# Mutations in a nanobody designed against a DUF4440 protein

Target, a DUF4440 domain-containing protein from Hypocreales: MGEPKKGTILARNKEGTLEASALLWRALTSDKPETFRKYVTKDAVLAEPDRRVYSPKTEPTLDEYIEDDYEPWTAYKIHGEPEFVEIDMMASALTYRVTAWKLKGGEMVATEGWCSSVFRQGPGGDWRCCCHHMAKI

Starting nanobody, numbered sequentially along the chain: EVQLVESGGGLVQAGGSLGLSCSASGLLVSLAGMGWYRQAPGKQREFVARISKRGYLFYADTVKGRFTISRDNAKNTVYLQMNSLKPEDTAVYYCSSRLPNGPRYWGQGTLVTVSS

All structures were predicted, and each outcome came from comparing computed interfaces, not from measurement.

## 1. R98Q and P100I

In the binder's CDR3, R98 lay against target P60 and formed a salt bridge with D69, while binder P100 grazed target D68 and D69. Relative to the parent (the best design so far), the mutations greatly weakened the predicted association. No reliable pose emerged. Glutamine cannot form a salt bridge and removing proline may loosen the loop, but these effects were not separated.

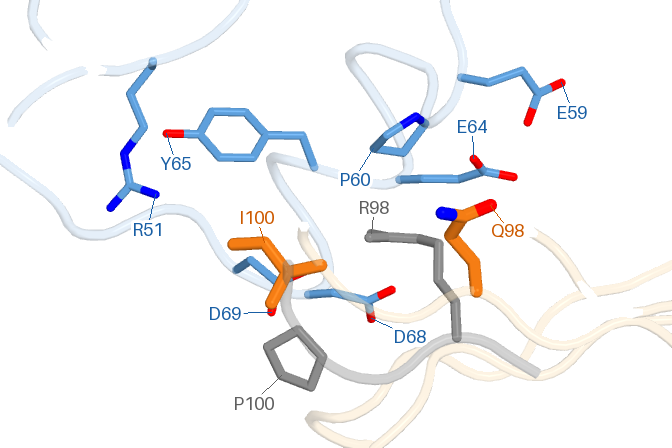
R98Q and P100I near target P60, D68 and D69, with old side chains in gray, new ones in orange and target residues in blue. These views use one predicted model apiece and draw its polar contacts as dashes; a bond that most other predictions lack is treated as absent in the text.

## 2. R50K

R50 in CDR2 rested on target E64 and paired with E67. Predicted affinity diminished sharply with R50K, and the binder could not be placed with confidence. Lysine keeps the charge, so arginine's reach or hydrogen-bonding geometry may have mattered in this background.

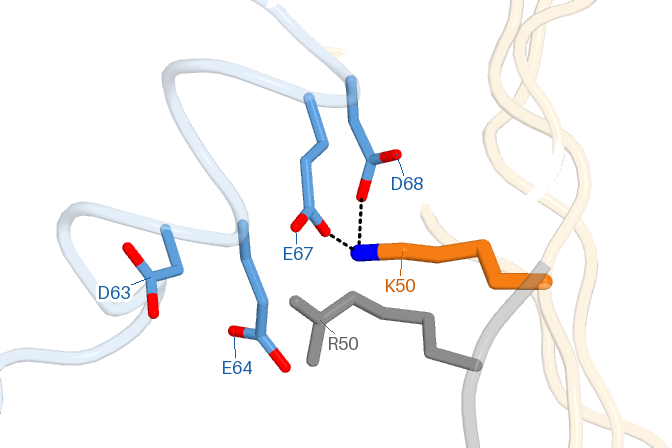
R50K beside target D63, E64, E67 and D68.

## 3. S52G and R98H

S52 in CDR2 lightly touched target E67 and D68, and binder R98 engaged target P60 and D69. Modelled engagement by the double mutant waned markedly, leaving no dependable pose. Histidine, shorter and mostly neutral, probably replaced the salt bridge poorly, although glycine may also have contributed.

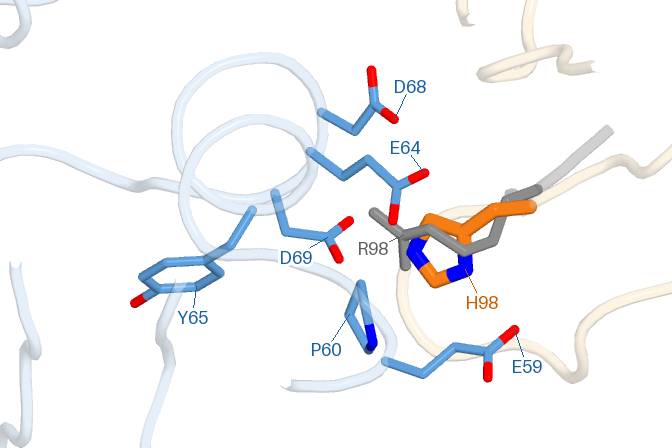
R98H near target P60, E64, D68 and D69.

## 4. L99G

L99 in CDR3 made only marginal contact with target D69. L99G weakened the predicted interaction, and the binding mode became uncertain. So slight a contact does not explain the loss; glycine may have made the loop too flexible.

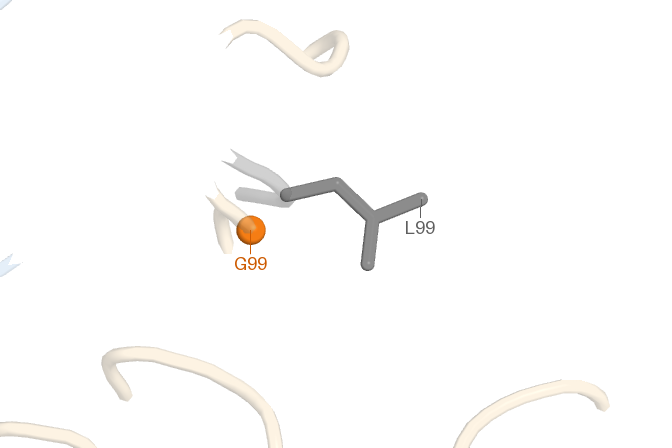
L99G, with no target residue close enough to be drawn.

## 5. N101H

N101 in CDR3 lay against target D69 and shared a backbone hydrogen bond with it. Predicted affinity after N101H stood above that of the parent, and this design became the new parent. H101 kept both interactions, so the contacts do not explain the gain, though the ring may have fitted more closely.

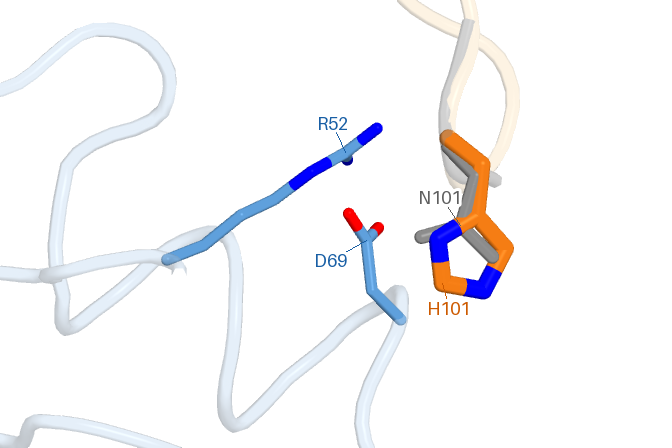
N101H beside target R52 and D69.

## 6. K53V and F58R

In CDR2, K53 made a backbone hydrogen bond to target D68, and F58 leaned on target R37 and E67. Carrying both mutations, the binder improved in predicted binding and replaced the parent.

V53 kept the backbone bond. R58 formed salt bridges with target D63 and E67, which plausibly outweighed repulsion from the nearby target R37. Binder R50 also gained a salt bridge to target D68, and binder Y56 a hydrogen bond to the target's D31 backbone. Neither mutation was tested alone.

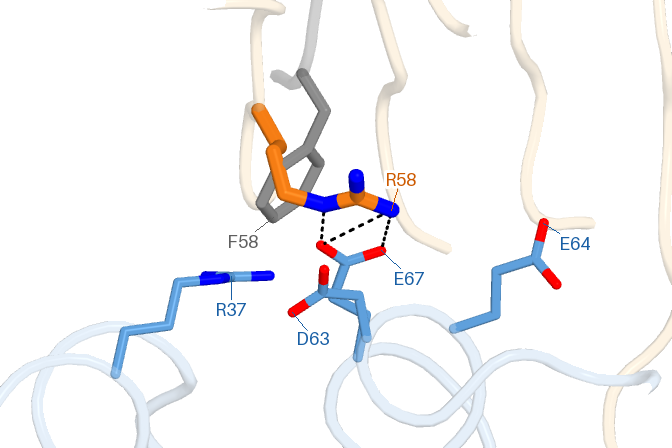
F58R among target R37, D63, E64 and E67.

## 7. G33N and Y56R

G33 in CDR1 just reached target D68, while Y56 in CDR2 covered target P33 and bonded to the D31 backbone. Relative to the parent, the mutations substantially weakened the computed association.

Binder N33 met target D68 and hydrogen-bonded to D69, and R56 kept the tyrosine's partners while adding target E67. Other contacts rearranged: binder R50 exchanged its salt bridge with target E67 for one with D63, and framework Y37 lost its hydrogen bond to target E64. The added contacts may have displaced more valuable ones.

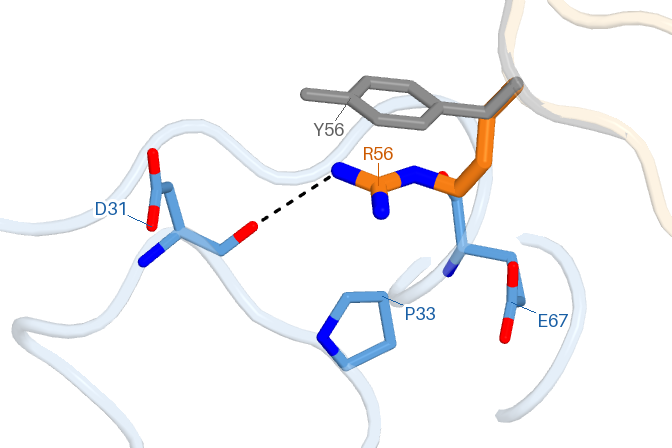
Y56R near target D31, P33 and E67, with the old binder laid onto the new pose.

## 8. R50K and Y56F

Binder R50 contacted target E64 and paired with E67 and D68, and binder Y56 engaged target P33 and the D31 backbone. Predicted affinity improved over the parent, and both mutations were carried forward.

K50 preserved the arginine's contacts. F56 stayed on P33 without the hydrogen bond, suggesting that the hydroxyl was dispensable, and binder V53 settled against target D68. R50K alone had been strongly unfavorable in design 2, so its effect apparently depended on Y56F or on the mutations acquired since.

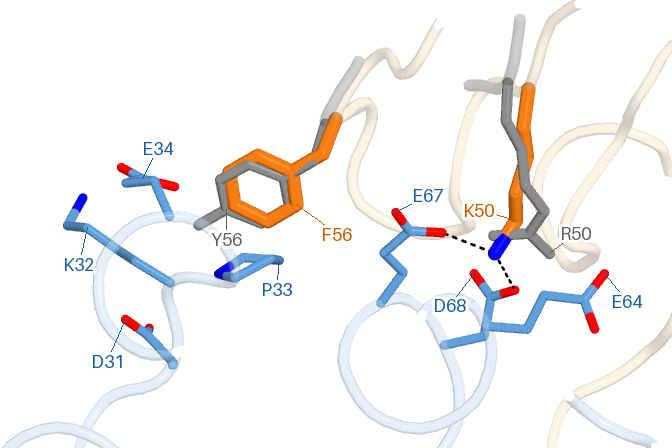
R50K and Y56F with target D31, P33, E64, E67 and D68.

## 9. S52Y and R104Y

Binder S52 sat against target E67, and R104 in CDR3 formed salt bridges with target E59 and E64. Predicted engagement by this variant waned.

The pose shifted, with Y52 spanning target D63, E64, E67 and D68, and Y104 touching target E59 and hydrogen-bonding to E64. Binder K50 traded its bridges to E67 and D68 for one to E64, and framework Y37 lost its hydrogen bond. Added bulk at 52, lost charge at 104 or both may have been responsible.

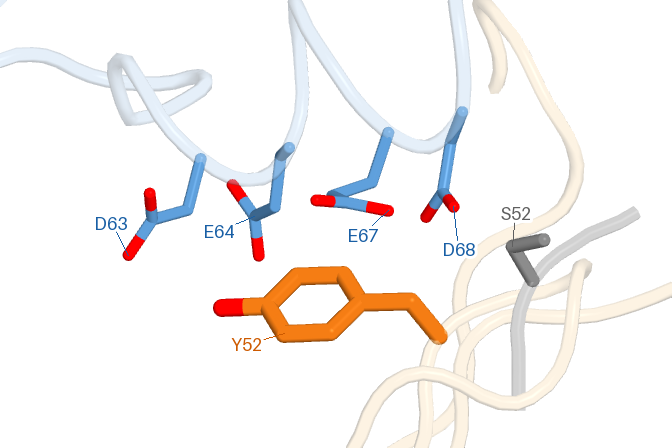
S52Y beside target D63, E64, E67 and D68.

## 10. R58S

Binder R58 bridged target D63 and E67, close to the positive target R37. R58S greatly weakened the predicted interaction. Serine offered only a hydrogen bond to E67, and binder H101 lost its backbone bond to target D69. This single mutation suggested that a long, positive side chain at 58 was worth its proximity to a like charge.

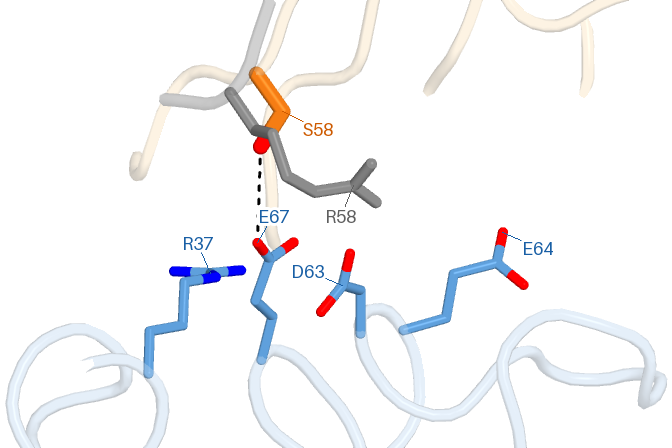
R58S among target R37, D63, E64 and E67.

## 11. R98Y and R104Y

Binder R98 lay on target P60 and paired with D68 and D69, while binder R104 paired with target E59 and E64. Computed affinity after the mutations stood far below that of the parent.

The binder adopted a different pose, in which Y98 touched target P60, and Y104 met target R52 and E59, bonding to the latter's backbone. Neutral rings probably could not compensate for the salt bridges that CDR3 had lost.

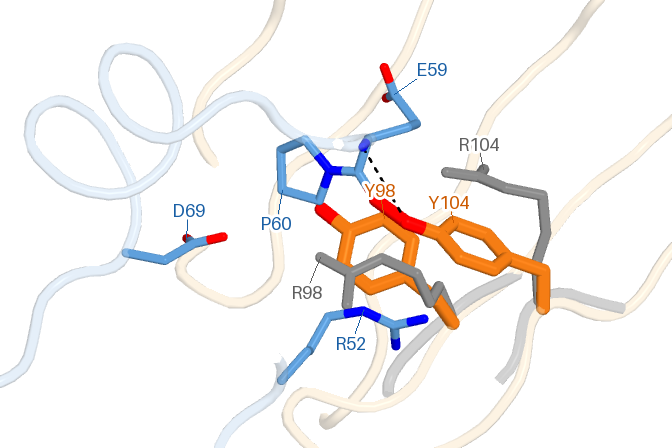
R98Y and R104Y near target R52, E59, P60 and D69, with the old binder laid onto the new pose.

## 12. R54Y and F56D

In CDR2, R54 hydrogen-bonded to the target backbone at D31, I66 and E67, and F56 rested on target P33. Carrying both mutations, the binder was severely impaired in predicted binding and had no trustworthy pose. Tyrosine cannot reproduce arginine's several hydrogen-bond donors, and aspartate brings negative charge near target D31 and E34; either could account for the loss.

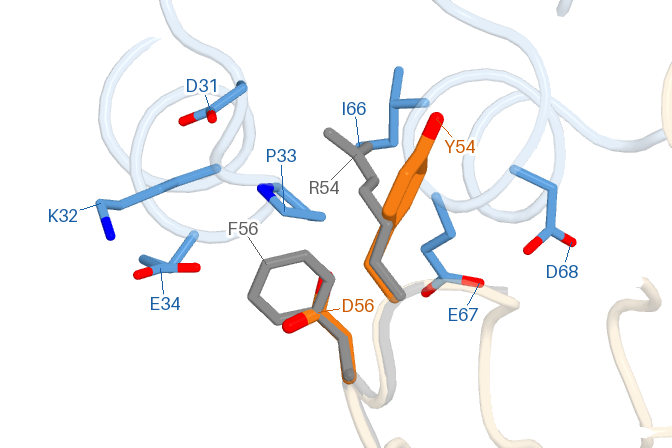
R54Y and F56D near target D31, P33, E34, I66 and E67, with the variant laid onto the parent's pose.

## 13. F56W and R104K

Binder F56 contacted target P33, and binder R104 bridged target E59 and E64. The mutations did not appreciably alter the predicted association, and the parent was retained.

W56 covered target K32 as well as P33, and K104 kept both salt bridges, although binder K50 no longer lay against target E64. Conserving the aromatic ring and the positive charge appeared sufficient.

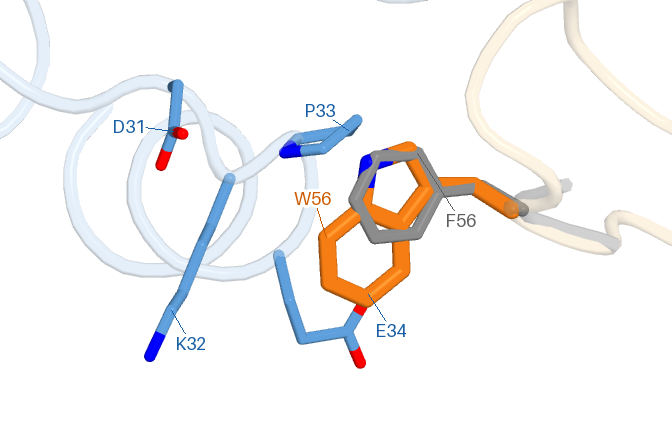
F56W beside target D31, K32, P33 and E34.

## 14. R54S and F56V

Binder R54 held the target backbone at D31, I66 and E67, and binder F56 covered target P33. Predicted affinity diminished greatly versus the parent, and no pose could be assigned reliably. Both replacements were smaller, so one or both may have fallen short of their partners.

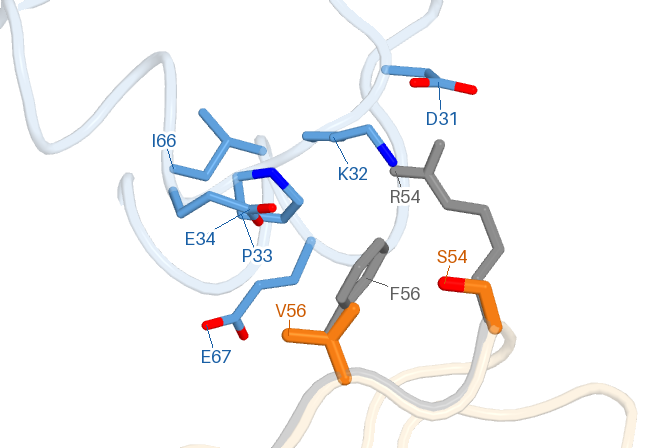
R54S and F56V near target D31, P33, I66 and E67, with the variant laid onto the parent's pose.

## 15. R98K and H101D

Binder R98 engaged target P60, D68 and D69, and binder H101 lay against D69, with a backbone hydrogen bond to it. Modelled engagement by this variant waned steeply, and its placement was uncertain. Aspartate would be expected to repel target D69, though lysine's shorter reach at 98 may also have mattered.

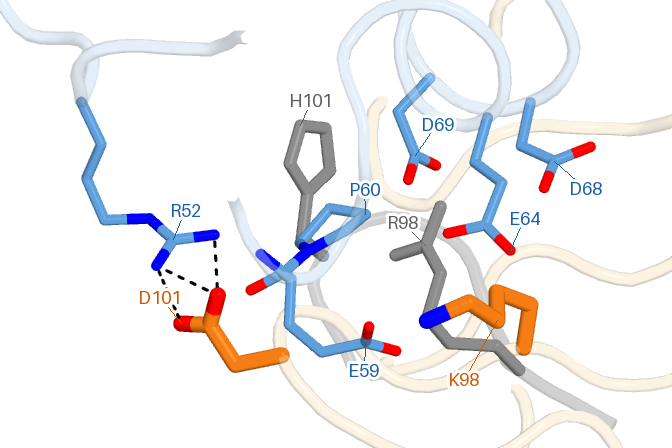
R98K and H101D near target R52, P60, D68 and D69.

## 16. F56M and R58Y

Binder F56 sat on target P33, and binder R58 paired with target D63 and E67. The mutations considerably weakened the predicted interaction.

M56 left P33 and only brushed target E67, while Y58 hydrogen-bonded to target R37 and E67. Binder R54 gained a salt bridge to target E34, but K50 lost its bridge to target E67 and framework Y37 its bond to target E64. The new contacts apparently did not offset the lost ring packing and charge pairing.

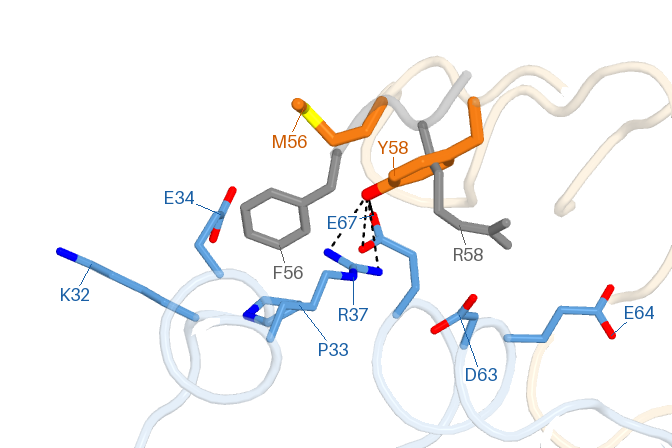
F56M and R58Y with target P33, R37, D63 and E67.

## Final design and target preferences

Design 8 was the best overall. It carried R50K, K53V, Y56F, F58R and N101H, and was predicted to bind far better than the starting nanobody, through a confidently modelled interface.

Final sequence: EVQLVESGGGLVQAGGSLGLSCSASGLLVSLAGMGWYRQAPGKQREFVAKISVRGFLRYADTVKGRFTISRDNAKNTVYLQMNSLKPEDTAVYYCSSRLPHGPRYWGQGTLVTVSS

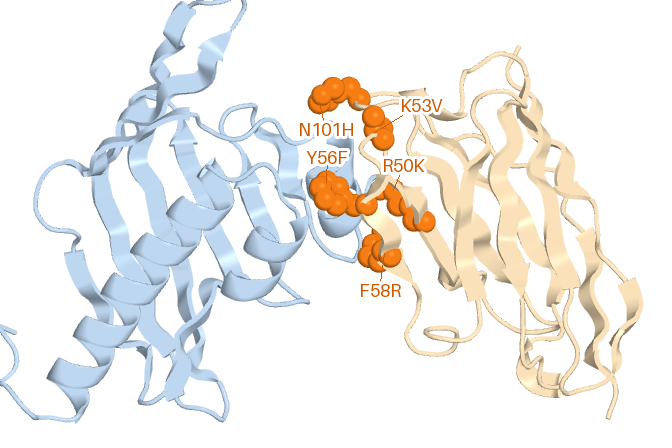
The final complex, with the target in pale blue, the binder in pale orange and side chains that differ from the start as orange spheres.

The predictions favored positive side chains facing the target's acidic helical stretch from D63 to D69 and its loop residue E59. Binder positions 50, 58, 98 and 104 supplied the salt bridges. Arginine was preferred at 58, and every design replacing R98 fared far worse, although each carried a second mutation. Lysine was accommodated at 104 and, depending on background, at 50.

Around these charges, the favored designs had an aromatic ring at 56 against target P33, arginine at 54 reaching the target backbone, histidine at 101 against target D69, and framework Y37 bonded to target E64. Position 53 kept its backbone bond without needing a charge.

The predictions disfavored neutral replacements for the salt-bridging residues and glycine at 99. On the less direct evidence of paired mutations, they also disfavored acidic residues at 56 or 101, nonaromatic residues at 56, and added bulk at 33 or 52, where new contacts came at the expense of established ones.